# Substitutions in a nanobody directed at a DUF4154 domain-containing protein

The target was a DUF4154 domain-containing protein from Burkholderiales.

Target sequence: MDPVTPARRRPLLAFALGLLTAGMSHAQTDDAGGEVRIKAEFLYKFTAYVDWPDGALGAIDAPFVIGVQGSEAMLGELSQTLQGRTVQARPVQVRRVRAADADPAVHLLFLAQGETASARRGLLLVSEGASGEASPRAGAIQFLVVGGRVRFDVLLDGAERAGLRMSSRLLSVAHKVHAAAR

Starting nanobody (numbered sequentially, not by an antibody scheme): QVQLVESGGGLVQAGGSLRLSCAASERNDFISAMGWFRQAPGKEREFVAAITWFRGNTDYADSVKGRFTISRDNNKNTISLQMNSLKPEDTAVYYCAAAYGYLKYPLEEGYDHWGQGTQVTVSS

In silico complex, binder last:
């Protein structure tokens, strides 16, 4: 039975407890709840720094529609974040999007980790991932969490395929901007 | 393009108070943490205080706990540092710093923007 002095030399219990809490994404700490809230606020803010192509938003009073695919936590958080707010000077709606929906009627689609969707003109795809690979399925914006920090990459090929323009302010705060290779 | 501008520095006698403020020259909706650092002549820059939007969490260097209070106004792009019971050891240039997307307070290397600094001098 060792004294308290080698507490740093008895890491097994502390490591096991710390590893279990760090490894359980569904049994999340306050940091994980904060992650979803930060991402929801960023999703709202992105809409002010992106220009949709002419006609893509429909009639002048049509709602701006945000879809959420693969995350009930994000769906709930966005619904609360957007209460009483407008997007692009329009009413805003938040919808669940199922992976089976081949062409959802949304202007921004959040894809939780592991989810994919096809690129479409006038659709801002925002995904989660570990890398900003230049892929048609990665979309135009990709969230990262590095060292407890919510960051995002901008994928200019994805923005261009969607006919979206990204403001210089958005690009200046991005973790990385992936230029078109061509 | 974002510049942070500190104000409120000056000369004060020991035991006195000062309030520093830091404002962004342009709006930046993505700032999620702000802090204060200080550097005395011939010393390394050191952490003083930080605040985040997540739960409004604050943190302080041990040397200033109970004497300094960091606060953030409702627009989240402006912070203040109320410095009470000032000591000669608090004499330094105070820098405001801002960071994006943090769940927790960043280390000094994690701050993306820094102010020019404001001098605080505490005479004995």

None of these binders was made or assayed; all structures and binding effects were computed.

## 1. F30I+G110W

In the starting binder, the first parent, CDR1 residue Phe30 sat among target Phe42, Lys45, Phe46, Tyr49, Phe152, Leu170 and Val173. The backbone of CDR3 residue Gly110 hydrogen-bonded to target Arg149. Versus the parent, F30I+G110W was predicted to bind far worse. No reliable complex emerged, leaving the cause uncertain: isoleucine may have underfilled the largely hydrophobic pocket, or tryptophan may have crowded CDR3.

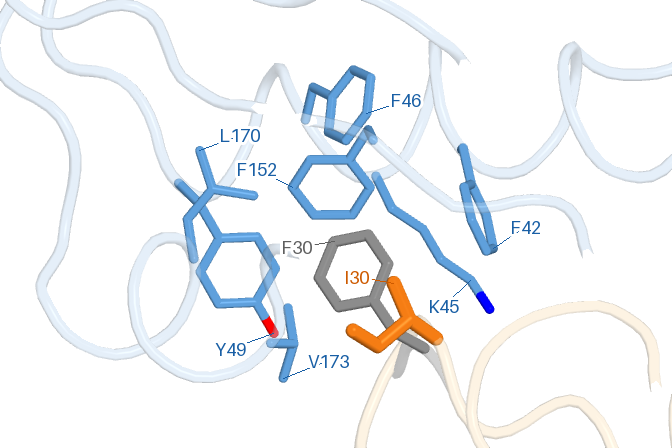
F30I overlaid on the parent's pose, with the old side chain gray, the new one orange, and target residues including Phe42, Phe46 and Tyr49 blue. Dashes in these pictures mark polar contacts in a single prediction; the text counts only contacts that most of the models share.

## 2. G101Y+Y102Q

In the binder's CDR3, Gly101 formed a backbone-to-backbone hydrogen bond with target Val150, and Tyr102 rested against target Arg149. In the G101Y+Y102Q variant, the modelled hold on the target was weaker. The binder could not be placed with confidence. A ring at position 101 might have obstructed the close backbone approach, but neither substitution was tried alone.

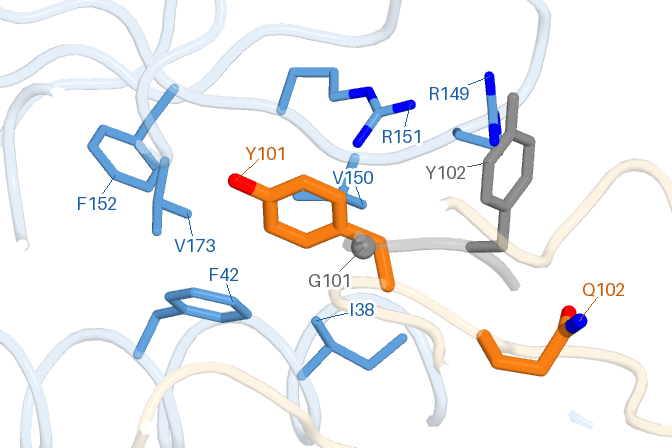
G101Y+Y102Q beside target Arg149, Val150 and Arg151.

## 3. S32N+L103M

Binder Ser32 in CDR1 had no consistent contact, while Leu103 in CDR3 lay against target Ile38 and Gly148. According to the prediction, S32N+L103M made the binder better at holding the target, and the variant became the parent.

Asn32 grazed target Ile38 and Glu41, and Met103 reached target Gly34, Glu35, Gly148 and Val150. The pose shifted: binder Phe54 met target Tyr44 and Arg85, binder Tyr100 gained a backbone hydrogen bond to target Arg151, and binder Phe30 left target Phe152. Flexible methionine may have eased this reseating, although asparagine could also have contributed.

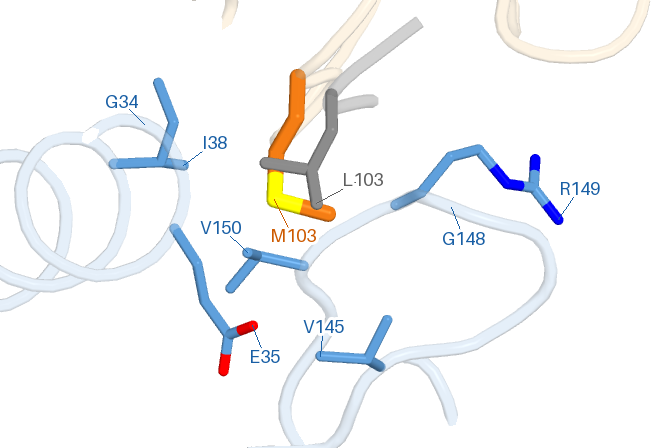
L103M with target Gly34, Glu35, Ile38, Gly148 and Val150.

## 4. F30K+D112N

Binder Phe30 occupied the hydrophobic pocket, and Asp112 in CDR3 formed salt bridges with target Arg149 and Arg151. Compared with the parent, F30K+D112N was computed to bind much worse. No dependable pose was obtained. Burying a lysine charge and neutralizing the arginines' partner were both plausible costs.

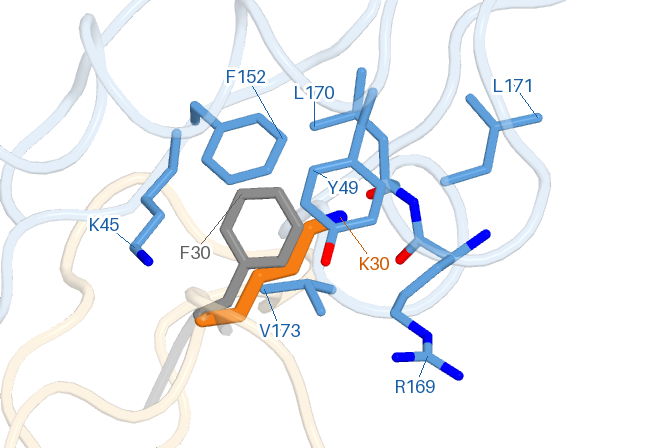
F30K overlaid on the parent's pose, near target Lys45, Tyr49, Phe152 and Leu170.

## 5. N32S+F54L

Binder Asn32 lightly touched target Ile38 and Glu41, while Phe54 in CDR2 lay across target Glu41, Tyr44, Lys45, Thr81 and Arg85. With N32S+F54L, the binder's predicted hold was weaker. Ser32 made no steady contact, Leu54 kept only target Glu41, and the shifted binder lost the bond from its Tyr100 to target Arg151. Leucine probably covered this helical surface less well than a flat ring, though the reversion at 32 may have mattered too.

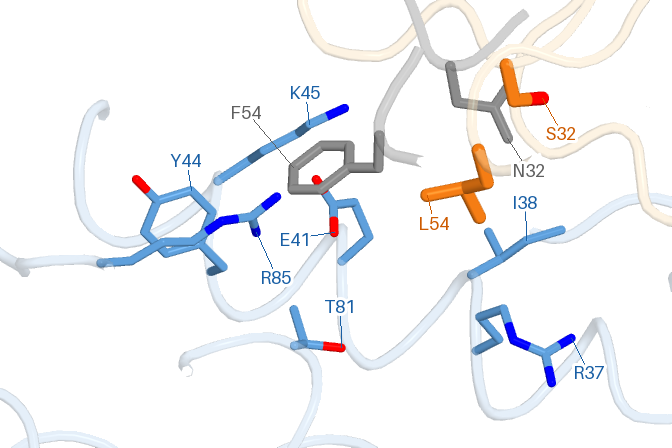
N32S+F54L with target Ile38, Glu41, Tyr44 and Arg85.

## 6. Y100F+Y102G

Binder Tyr100 contacted target Val173 and made a backbone hydrogen bond to target Arg151; binder Tyr102 leaned on target Arg149. In the prediction, Y100F+Y102G made the binder far better at holding the target, and both substitutions were carried forward.

Phe100 kept the hydrogen bond and nestled against target Phe42, Arg151 and Val173, while Gly102 skimmed target Ile38, Gly148 and Arg149. As the pose moved, binder Phe30 regained target Phe152, binder Met103 exchanged target Val150 for Ile38, and binder Glu109 gained a backbone hydrogen bond to target Arg149. Removing a hydroxyl near hydrophobic residues, removing a bulky neighbor, or both may have let CDR3 settle more closely.

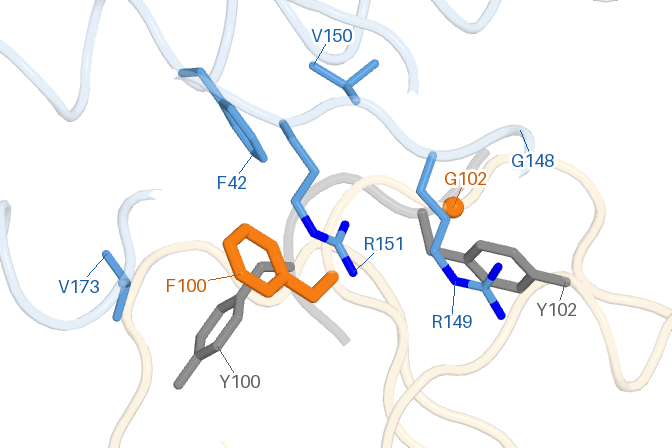
Y100F+Y102G with target Phe42, Arg149, Arg151 and Val173.

## 7. N32I+Y105A

Binder Asn32 now rested on target Ile38, which CDR3 residue Tyr105 only brushed. Versus the parent, N32I+Y105A was expected to bind far worse. Ile32 contacted target Ile38 and Phe42, and Ala105 had no stable partner. Binder Phe54 gained target Lys45, while binder Met103 lost target Gly34. These modest changes did not explain so large a decline; Tyr105 may have supported the loop's shape.

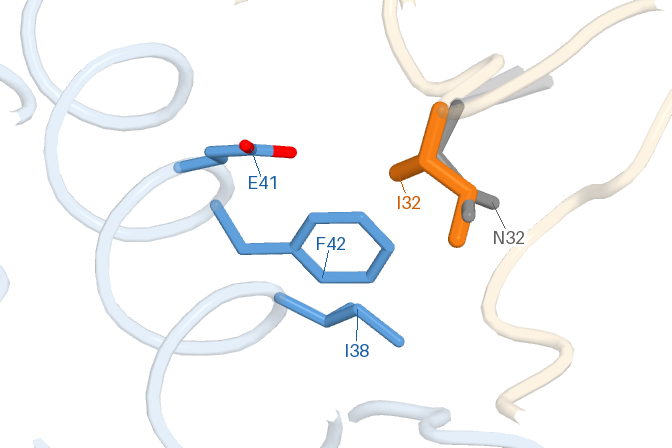
N32I with target Ile38, Glu41 and Phe42.

## 8. D29Y+E109W

Binder Asp29 in CDR1 touched and hydrogen-bonded to target Tyr49, and Glu109 in CDR3 made a backbone hydrogen bond to target Arg149. In the D29Y+E109W variant, the computed hold was much weaker. The model gave no trustworthy arrangement. Replacing two acids with large aromatics may have caused crowding or reduced attraction to the target's basic residues.

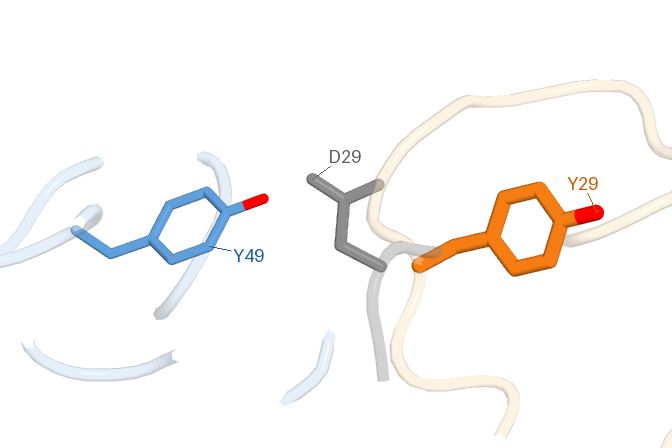
D29Y overlaid on the parent's pose beside target Tyr49.

## 9. W53L+G110T

Binder Trp53 in CDR2 had no persistent contact, and Gly110 only grazed target Arg149. According to the prediction, W53L+G110T made the binder better at holding the target, so it became the parent.

Leu53 likewise stayed clear of the target, and Thr110 remained marginal. Elsewhere, binder Arg55 gained a salt bridge to target Glu41 and a hydrogen bond to target Thr81, and binder Phe100 reached target Phe152. Binder Tyr111 lost a backbone hydrogen bond to target Arg149. The benefit therefore appeared indirect, perhaps arising from how the loops presented neighboring residues.

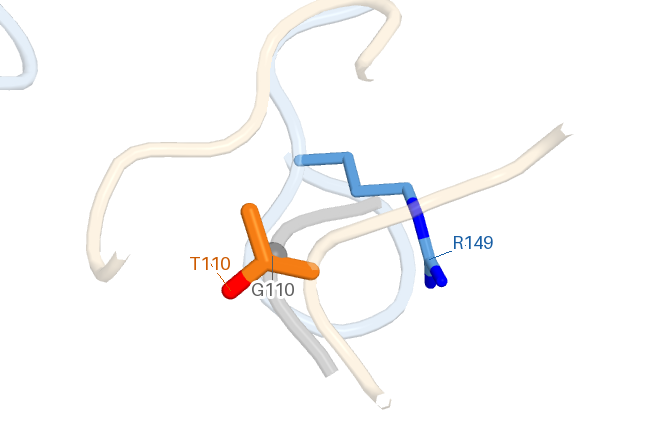
G110T beside target Arg149.

## 10. F100D+G102H

Binder Phe100 lay against target Phe42, Arg151, Phe152 and Val173, while Gly102 skimmed target Ile38, Gly148 and Arg149. Relative to the parent, F100D+G102H was predicted to bind far worse. Asp100 retained only the backbone hydrogen bond to target Arg151. His102 contacted target Gly148 and Arg149 and bonded to the backbone of target Gly147, and binder Met103 paired backbones with target Gly148. The added hydrogen bonds apparently could not offset placing a charge where a ring had covered hydrophobic surface.

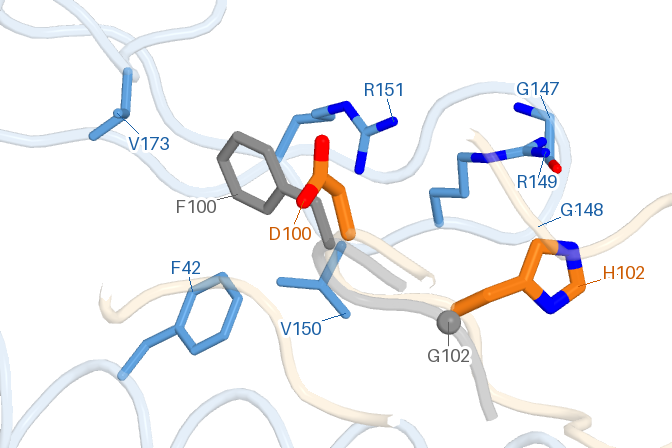
F100D+G102H with target Phe42, Gly147, Arg149, Arg151 and Val173.

## 11. F30W+R55L

Binder Phe30 filled its pocket. Arg55 in CDR2 formed salt bridges with target Glu41 and Glu77, hydrogen-bonded to target Thr81, and lay against the like-charged target Arg37. In the F30W+R55L variant, the modelled hold was far weaker.

Trp30 touched the same pocket residues, but Leu55 kept only target Arg37. Binder Phe100 lost target Phe152, and binder Met103 gained target Val150. Losing the polar network probably outweighed any relief from charge repulsion, and the larger ring may have displaced Phe100.

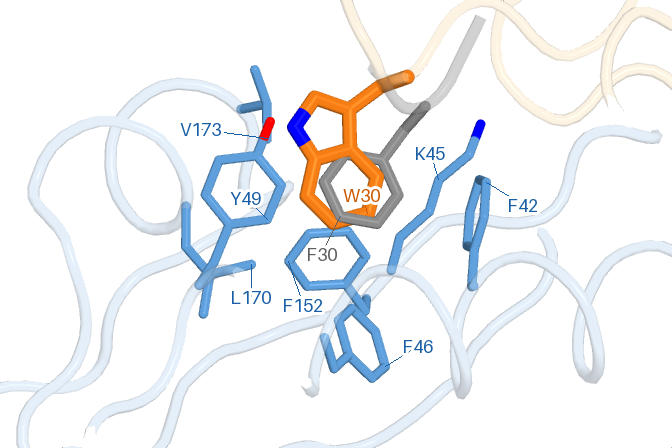
F30W among target Phe42, Phe46, Tyr49 and Phe152.

## 12. E26Q+T110E

Binder Glu26 in CDR1 and Thr110 in CDR3 made glancing contacts with target Arg169 and Arg149, respectively. By the prediction, E26Q+T110E left the binder about as good at holding the target, and the parent was retained. Gln26 had no steady contact, Glu110 brushed target Gly147, Gly148 and Arg149, and binder Glu109 lost its backbone bond to that arginine. The new acid formed no salt bridge. Both positions seemed peripheral, although opposing effects could have cancelled.

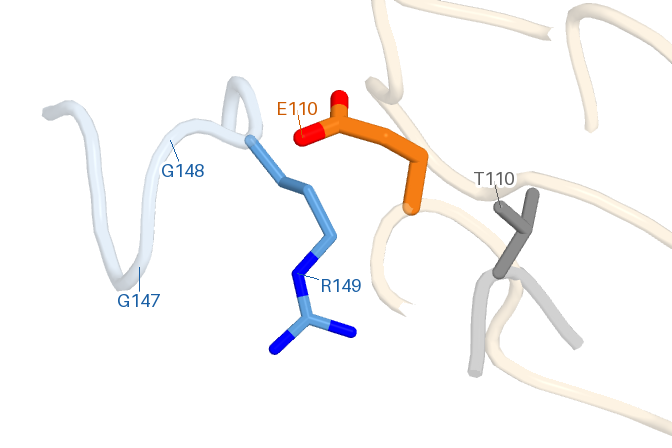
T110E with target Gly147, Gly148 and Arg149.

## 13. F30L+K104R

Binder Phe30 spanned the hydrophobic pocket, while Lys104 in CDR3 just reached target Asp31. Versus the parent, F30L+K104R was computed to bind worse. Leu30 retained target Phe42, Lys45, Tyr49 and Val173 but lost Phe46, Phe152 and Leu170. Arg104 made the same slight contact as lysine, so incomplete filling of the pocket was the likelier cause.

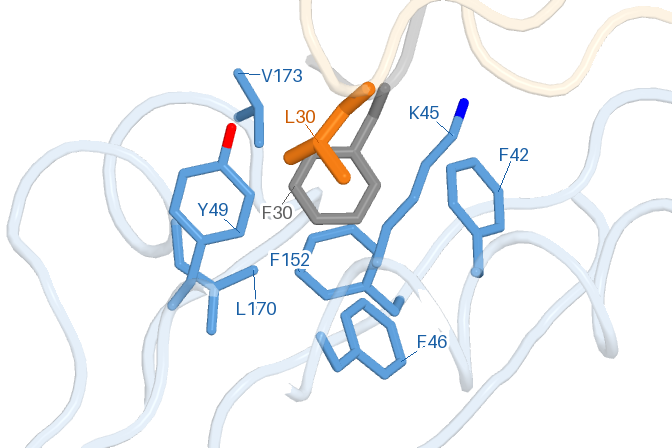
F30L among target Phe42, Phe46, Phe152 and Leu170.

## 14. F30L+T110G

This step again replaced the binder's pocket residue Phe30, and also reverted Thr110, which grazed target Arg149. In the F30L+T110G variant, the predicted hold was far weaker.

Leu30 lost only target Phe152, and Gly110 made a backbone hydrogen bond to target Arg149. Binder Phe100 lost target Phe42 and its bond to target Arg151, while binder Asn32 gained Phe42. Binder Asp29 switched to a backbone bond with target Tyr49. The larger decline than in step 13 suggested that Thr110 helped position CDR3, although K104R might instead have softened the earlier loss.

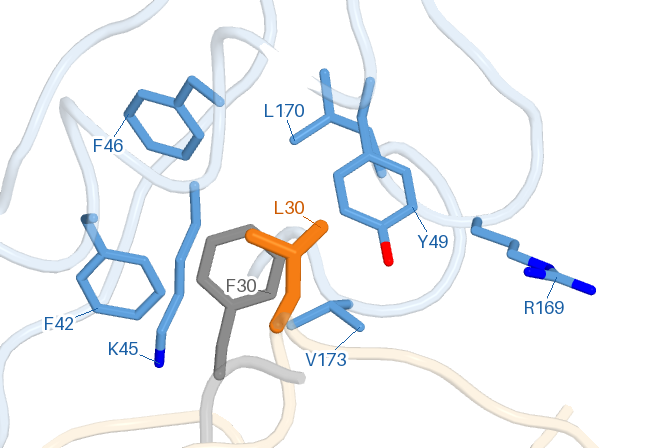
F30L with target Phe42, Phe46, Tyr49 and Val173.

## 15. F30W+F54Y

Binder Phe30 sat in its pocket, and Phe54 covered target Glu41, Tyr44, Lys45, Thr81 and Arg85. According to the prediction, F30W+F54Y made the binder much worse at holding the target.

Trp30 preserved the pocket contacts, but Tyr54 kept only target Glu41 and Lys45. Binder Asp29 no longer rested against target Tyr49, and binder Met103 traded target Gly34 for Val150. As in step 11, binder Phe100 lost target Phe152, suggesting that tryptophan crowded the shared pocket. The added hydroxyl at 54 may also have fitted poorly.

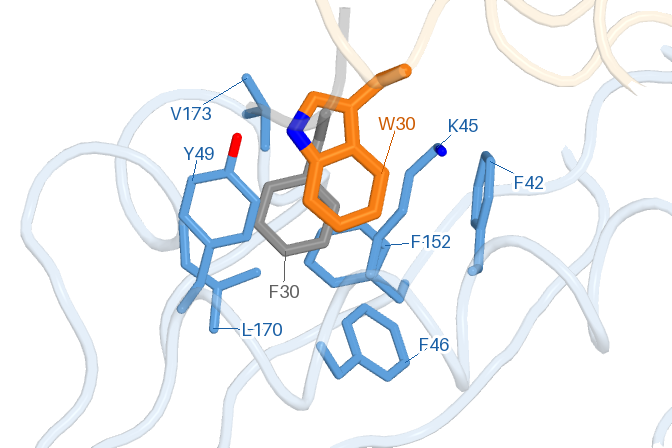
F30W with target Phe42, Tyr49, Phe152 and Val173.

## 16. F54L+G102P

Binder Phe54 covered the same helical patch, and Gly102 lay lightly against target Ile38, Gly148 and Arg149. Compared with the parent, F54L+G102P was predicted to bind far worse.

Leu54 kept target Glu41, Tyr44 and Arg85 but lost Lys45 and Thr81, while Pro102 pressed against target Gly34, Glu35 and Val150. The pose shifted, bringing binder Thr52 and Met103 to target Ala32, and binder Tyr105 to target Asp31. Binder Phe100 lost target Phe42, Phe152 and the hydrogen bond to Arg151. Rigid proline may have redirected CDR3, compounding the loss of the ring at 54.

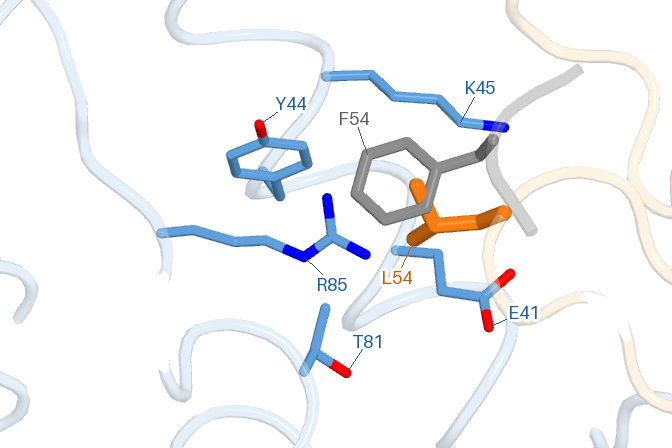
F54L with target Glu41, Tyr44, Lys45, Thr81 and Arg85.

## The final design and the target's preferences

The best design came from step 9 and carried S32N+W53L+Y100F+Y102G+L103M+G110T. It was predicted to bind far better than the starting nanobody, with a confidently modelled interface.

Final sequence: QVQLVESGGGLVQAGGSLRLSCAASERNDFINAMGWFRQAPGKEREFVAAITLFRGNTDYADSVKGRFTISRDNNKNTISLQMNSLKPEDTAVYYCAAAFGGMKYPLEETYDHWGQGTQVTVSS

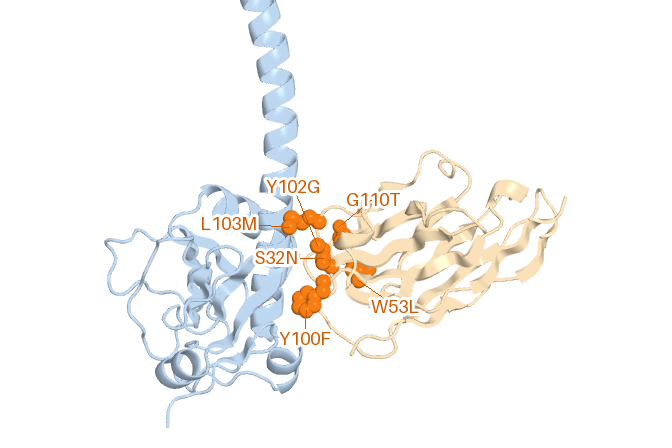
The final complex, with the target pale blue, the binder pale orange, and side chains that differ from the start as orange spheres.

Because substitutions came in pairs, preferences at single positions remained inferences. The predictions favored phenylalanine at three binder positions: 30 in the target pocket lined by Phe42, Phe46, Phe152 and Leu170; 100 beside it; and 54 against target Tyr44 and Arg85.

Around these rings, they favored complementary polar groups: binder Asp29 at target Tyr49, binder Arg55 at target Glu41 and Glu77, and binder Asp112 at target Arg149 and Arg151. In CDR3, they favored Gly101 for backbone pairing with target Val150, along with small Gly102 and flexible Met103. Binder Asn32, Leu53 and Thr110 accompanied gains despite little direct contact.

The predictions argued against aliphatic, charged or larger residues at binder position 30, leucine or tyrosine at 54, an acid at 100, and bulk or rigidity at 101 and 102. They also disfavored variants that removed the binder's charges at 29, 55, 109 or 112, or paired Ile32 with the loss of Tyr105. New contacts elsewhere did not rescue variants that disturbed the three rings.